Mutating a minibinder against a TonB C-terminal domain-containing protein

The target was a TonB C-terminal domain-containing protein from Bacteroidota.

Target sequence: MKHIFYILFLLPILFSCQSEKAVNVYPNQVGDIELDEKLDDSNFKKCFVDPFSFQYYNFDGFQYKGEKLEIEKKLERSNLISDKNSTGYITIRFVVNCEGKTGMFRVQQMDENYKEKVFDKKFINQLLDFTKSLNGWIPQEYLGIKINYYQYLTFKIKDGKVSEILP

Starting binder: MKMFVDVKNDEDDDKLTVEVTVDDGDYVTITTEDGDVFIFDGENGEPVSGDDDSIPPKYRKSFIKLAKFIYEAKKERRQ

All structures, and all verdicts on whether a mutation strengthened, weakened or preserved binding, were computed rather than measured.

Round 1. M3E+S62A came out behind the starting binder in the prediction. Binder M3, in the first strand, had rested against target F54 and Y142, while S62, in the binder's helix, only grazed target F52. The variant could not be placed reliably on the target. Putting a carboxylate against aromatic rings was a plausible cause, although the mutations were not tested separately. Both were dropped.

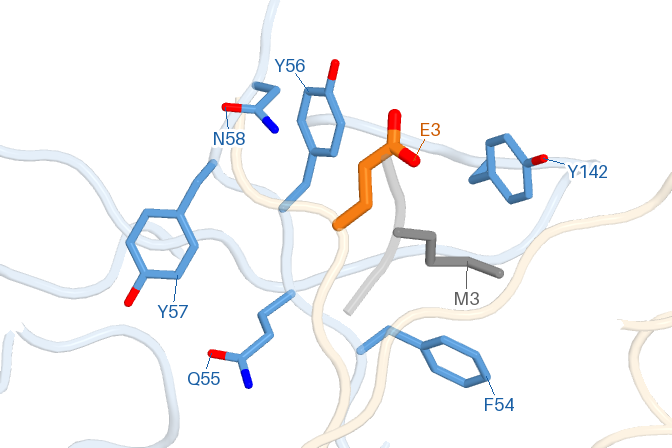
M3E overlaid on the earlier pose near target F54, Y56 and Y142, with the old side chain gray, the new one orange and target residues blue. Dashes in these pictures mark polar contacts in a single prediction; the text goes by what most predictions agree on, which may be fewer bonds.

Round 2. With V22E, computed binding went up. The valine, in the binder's second strand, had hardly reached target Y142, whereas the longer glutamate hydrogen-bonded to it. The binder also shifted: its M1 met target N58 and Y149, and its K2 formed a backbone hydrogen bond with target Y57. In exchange, binder D6 lost its backbone bond to target S53, binder K15 its salt bridge to target D32, and binder F69 its contact with target I145. The V22E variant became the parent sequence.

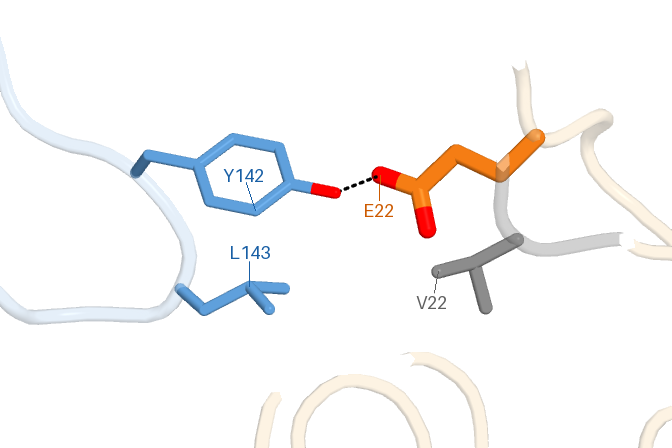
V22E beside target Y142 and L143.

Round 3. M1A was expected to reduce affinity sharply. In the parent sequence, the binder's N-terminal methionine lay against target N58, Q140 and Y149. With alanine there, no dependable binding mode emerged. A methyl group cannot cover the surface that a long, flexible side chain does, which suggested that this terminal residue helped hold the complex together. Methionine stayed.

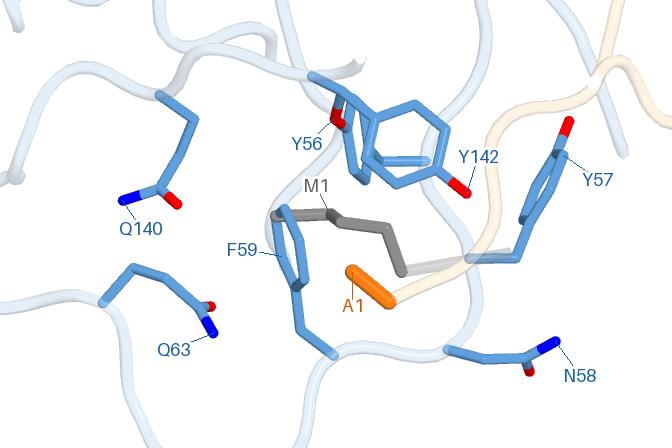
M1A with nearby target residues, including Y56, N58 and Q140.

Round 4. F4V lowered computed binding. The phenylalanine, in the binder's first strand, had touched target V30 and Y57 while its backbone paired with target Q55. Valine preserved the backbone bond and the Y57 contact but lost V30, probably for lack of reach. The binder moved, gaining contacts through D6 and K8 and losing others through M1 and K2. The mutation was not kept.

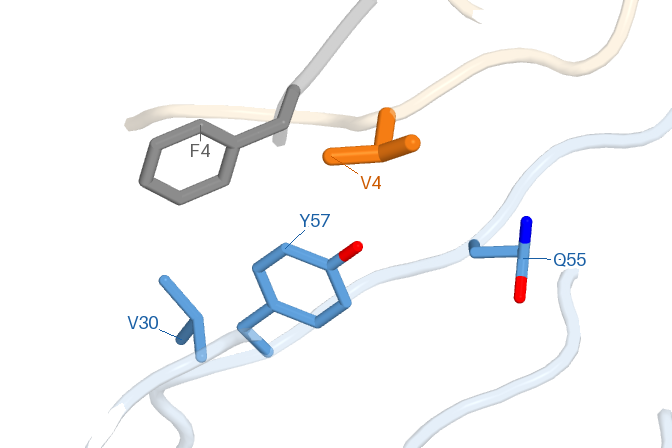
F4V next to target V30, Q55 and Y57.

Round 5. F4V+R77M came out far behind the parent sequence in the prediction and was discarded. Besides removing the ring that met target V30 and Y57, it replaced an arginine near the end of the binder's helix that had lain along target L143 and G144 and hydrogen-bonded to the L143 backbone. The resulting complex was too uncertain to interpret. Since F4V alone had cost less, R77M appeared to add harm, perhaps because a methionine side chain cannot donate that hydrogen bond.

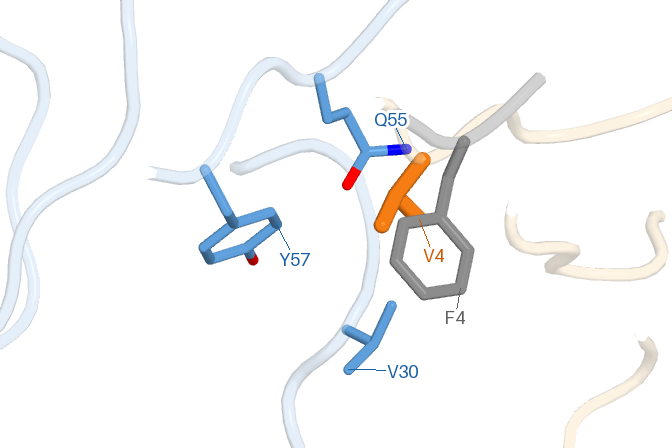
The F4V mutation of this pair, with target V30, Q55 and Y57.

Round 6. Computed binding went down with E22T. Threonine is short and beta-branched like the original valine, and it likewise only brushed target Y142, so the glutamate's hydrogen bond disappeared. As the pose shifted, binder D6 and K15 recovered their starting links to target S53 and D32, while binder M1 left target Y149 and binder K2 left target Y57 and F59. Polarity without length seemed insufficient here, and E22 was retained.

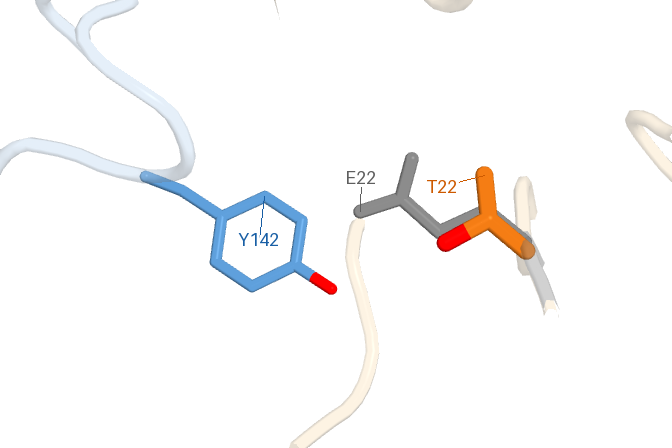
E22T near target Y142, with the old binder overlaid on the new pose.

Round 7. F69W caused a large drop in computed binding. From the binder's helix, F69 had nestled against target P51, F52 and F54, a nonpolar patch well suited to a phenyl ring. The tryptophan variant had no convincing placement. Tryptophan is also aromatic, so the likely difficulty was its greater bulk or its polar ring NH. The parent sequence kept F69.

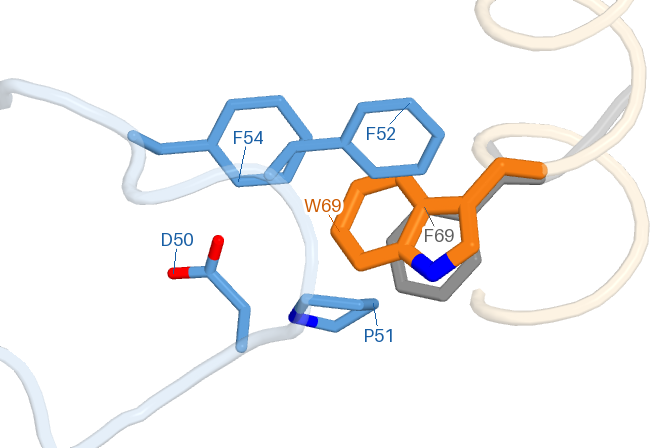
F69W overlaid on the earlier pose, near target P51, F52 and F54.

Round 8. In the prediction, K74Y came out behind. Neither the lysine nor the tyrosine at this position in the binder's helix made a persistent contact with the target, so the contacts did not explain the result. The mutation was left out.

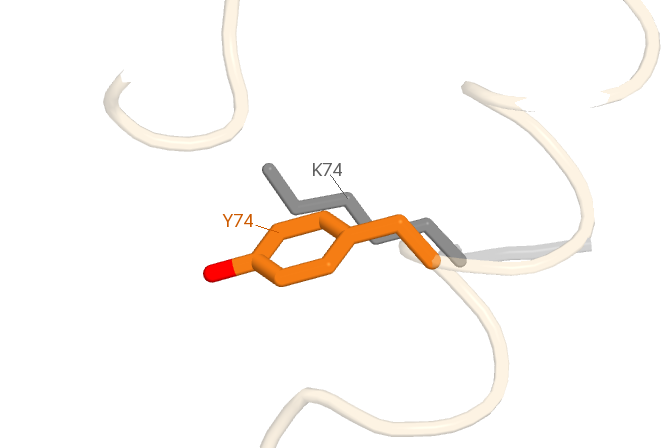
K74Y with the old binder overlaid on the new pose and no target residue near enough to draw.

Round 9. L66D was expected to reduce affinity greatly and was rejected. The leucine, on the same face of the binder's helix as F69, had pressed against target F52 and F54. With aspartate, the binder's position became uncertain. A short, charged side chain is costly to strip of water and offers phenyl rings little nonpolar surface, which probably accounted for the loss. Aspartate may also have weakened the helix.

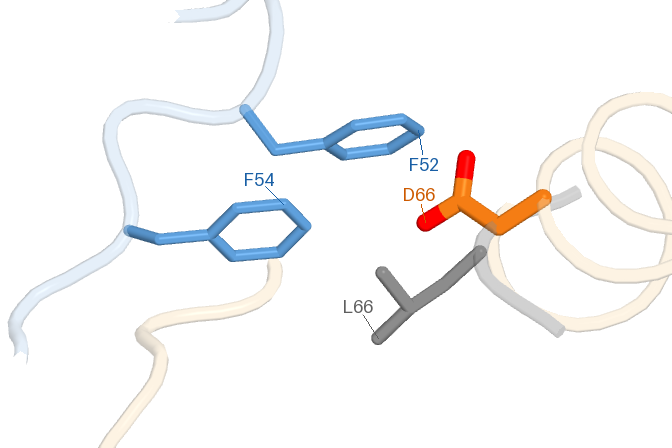
L66D overlaid on the earlier pose, facing target F52 and F54.

Round 10. E22K left computed binding essentially unchanged. The binder gave up its hydrogen bond to target Y142, but the lysine lay against neighboring target L143 instead. Since opposite charges fared alike, while valine and threonine both trailed glutamate, reach appeared to matter more than charge or any particular hydrogen bond. With no gain to carry forward, glutamate remained.

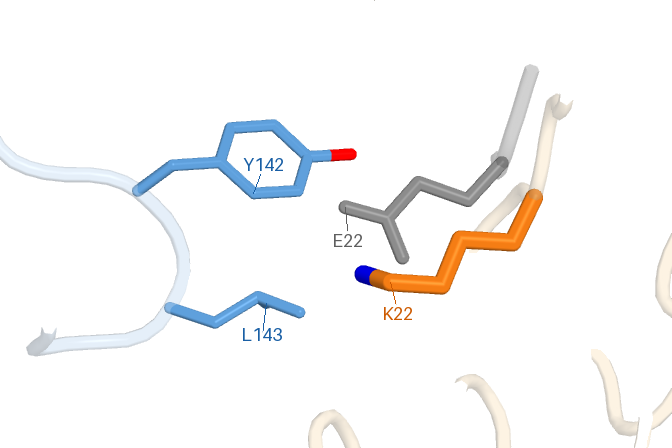
E22K alongside target Y142 and L143.

Round 11. The prediction put A73P far behind the parent sequence. Binder A73 had no stable target contact at this stage, yet the proline variant lacked a trustworthy pose. Proline has no backbone NH and tends to kink a helix, so it may have displaced binder F69 and R77, about a turn away on either side. Alanine was kept.

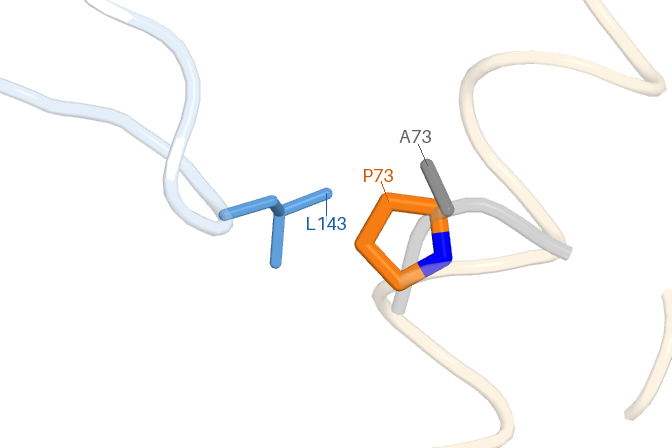
A73P near target L143.

Round 12. With F69H, computed binding fell steeply. The binder's phenylalanine had covered target P51, F52 and F54, and histidine yielded no reliable arrangement in its place. Histidine is smaller and considerably more polar. Together with the tryptophan result, this suggested that the patch needed a nonpolar group of about phenylalanine's size, and that aromaticity alone was not enough. F69 again stayed.

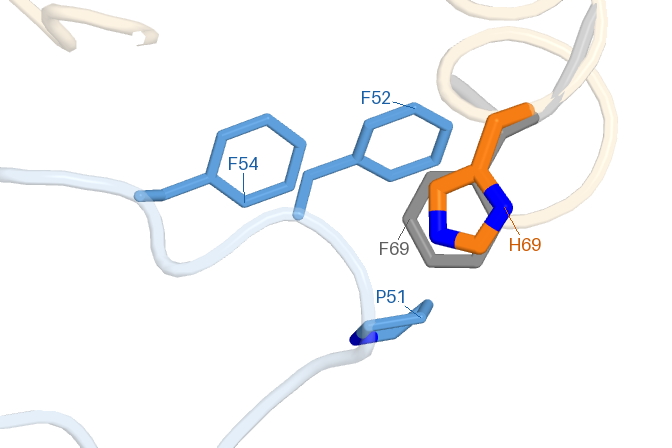
F69H overlaid on the earlier pose, beside target P51, F52 and F54.

Round 13. M3H came out far behind in the prediction and was set aside. In the parent sequence, binder M3 sat among target F54, Y56 and Y142, whereas the histidine variant could not be positioned with confidence. A rigid, polar ring was presumably a poor match for these aromatic surroundings, a reading consistent with the earlier pair that included M3E.

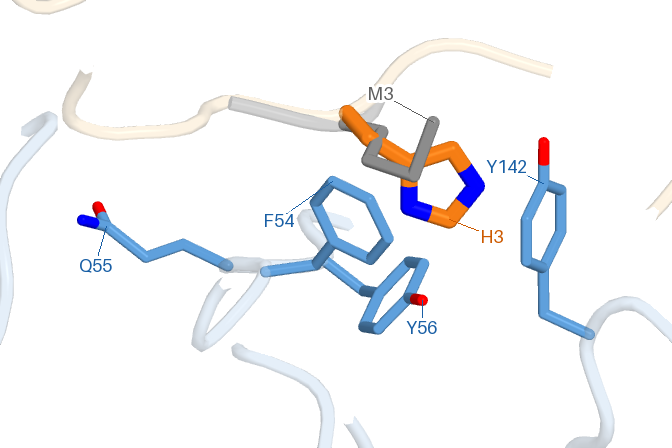
M3H overlaid on the earlier pose, among target F54, Y56 and Y142.

Round 14. F4K sent computed binding down by a wide margin. Binder F4 had supplied side-chain packing against target V30 and Y57 and a backbone bond to target Q55, but the lysine variant gave no credible complex. Lysine could in principle make the same backbone bond, so its charged, flexible side chain was the likely problem. Valine, which stayed nonpolar, had cost less. Phenylalanine was retained.

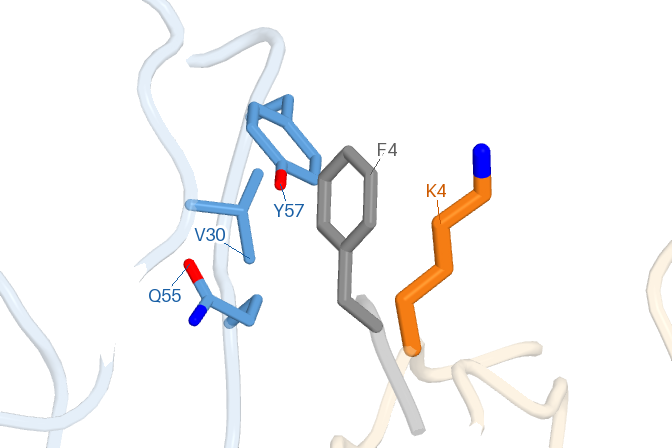
F4K with target V30, Q55 and Y57.

Round 15. K8Q+S62N was expected to enhance affinity. Neither binder position had held a lasting target contact in the parent sequence. Now Q8, in the loop after the first strand, leaned on target F48 and made a backbone hydrogen bond with target P51, while N62 met the same proline from the helix. The pose shifted too: binder D6 formed a salt bridge with target K46 and binder M3 reached target Q55 and I147, although binder M1 and K2 lost contacts. Better coverage of the target loop around P51 may have driven the gain, but neither mutation could be credited alone. Both entered the parent sequence.

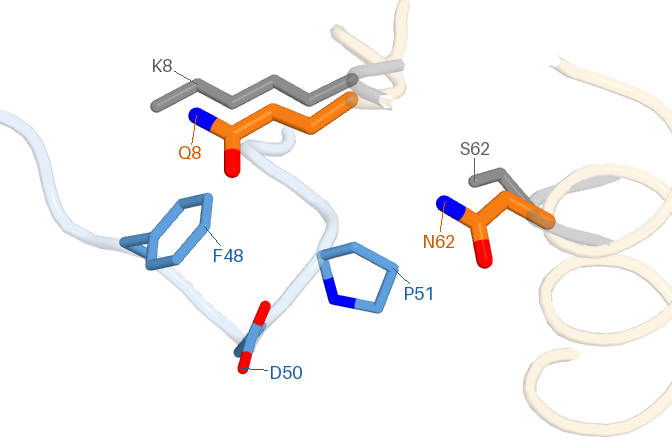
K8Q+S62N near target F48, D50 and P51, with the old binder overlaid on the new pose.

Round 16. N62R fell far behind the new parent sequence in the prediction. The binder's asparagine had fitted against target P51, and arginine left the binding mode unresolved. Although acidic target D50 was nearby, the positive charge brought no evident benefit, possibly because the site had room only for a compact side chain. N62 stayed.

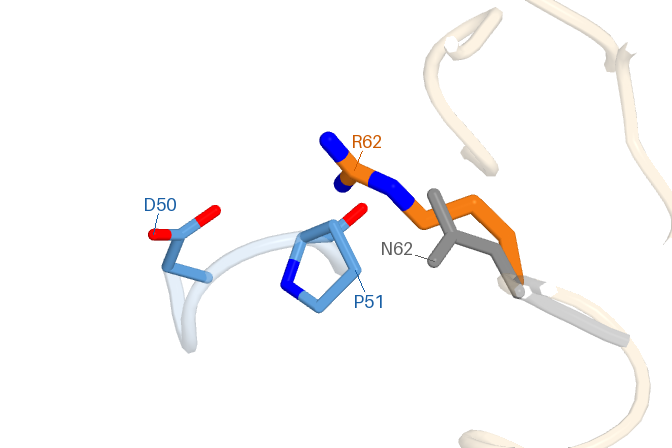
N62R overlaid on the earlier pose, next to target D50 and P51.

Round 17. For V5E, the expected reduction in affinity was large. Binder V5 had pointed from the first strand onto target F52 and F54, and no well-defined complex was found with glutamate. This echoed L66D: whether it came from the strand or the helix, a carboxylate seemed poorly tolerated against these rings. The mutation was discarded.

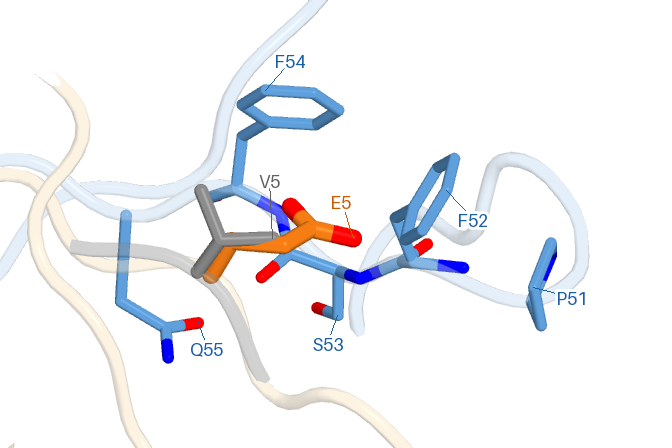
V5E overlaid on the earlier pose, with target residues including F52, S53 and F54.

Round 18. M3I raised computed binding by a large margin and was adopted. The binder's methionine had touched target F54, Q55, Y56, Y142 and I147. Isoleucine kept only Y142, while binder E22 gained packing against target L143, so the contacts alone did not explain the improvement. One possibility was that isoleucine, which is beta-branched and favors strands, steadied the first strand while remaining nonpolar, unlike glutamate or histidine.

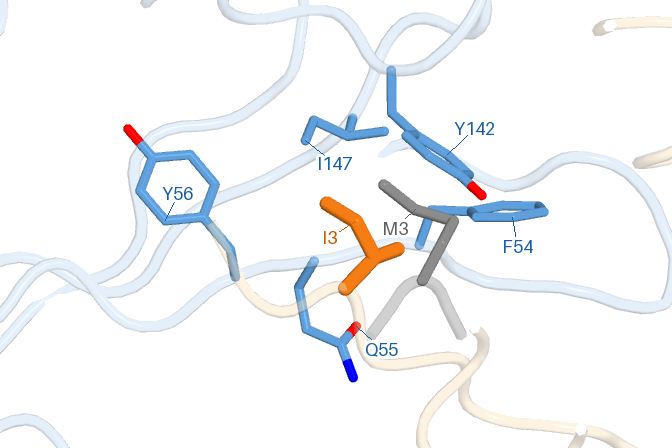
M3I among target F54, Q55, Y56, Y142 and I147.

The best design overall carried M3I+K8Q+V22E+S62N. It came out far ahead of the starting binder in the prediction, and its interface was modelled with confidence.

Final binder: MKIFVDVQNDEDDDKLTVEVTEDDGDYVTITTEDGDVFIFDGENGEPVSGDDDSIPPKYRKNFIKLAKFIYEAKKERRQ

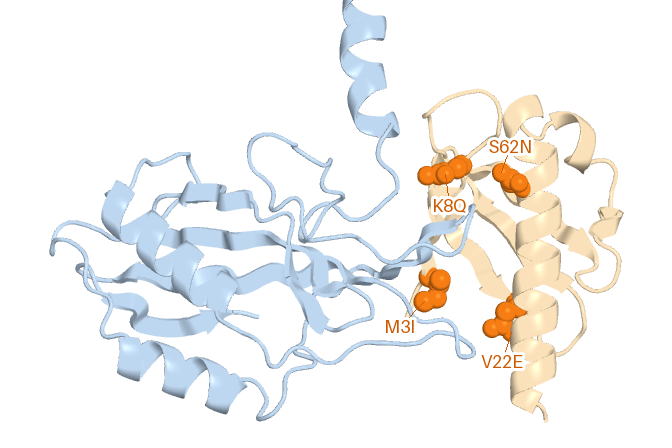
The whole final complex, with the target pale blue, the binder pale orange and the side chains changed from the start as orange spheres.

The predictions favored a binder that paired a strand with the target and covered target F52 and F54 with nonpolar side chains. In the final model, the backbones of binder F4, D6 and Q8 bonded to target Q55, S53 and P51, respectively, and D6 added a salt bridge to target K46. Binder V5, L66 and F69 met both target phenylalanines, supported by binder V7, K65 and I70. Of the residues tried, aliphatic side chains did best at binder positions 5 and 66, phenylalanine at 4 and 69, and isoleucine at 3, against target Y142.

Around that core, the predictions favored methionine over alanine at binder position 1 and a long side chain of either charge at 22, within reach of target Y142 or L143. They also favored binder Q8 and N62 as a pair beside target P51, and probably arginine at binder position 77. The changes to avoid in the binder were charged replacements at 4, 5 or 66, histidine at 3 or 69, tryptophan at 69, arginine at 62, short branched residues at 4 or 22, proline in the helix at 73 and, for reasons that remained unclear, tyrosine at 74.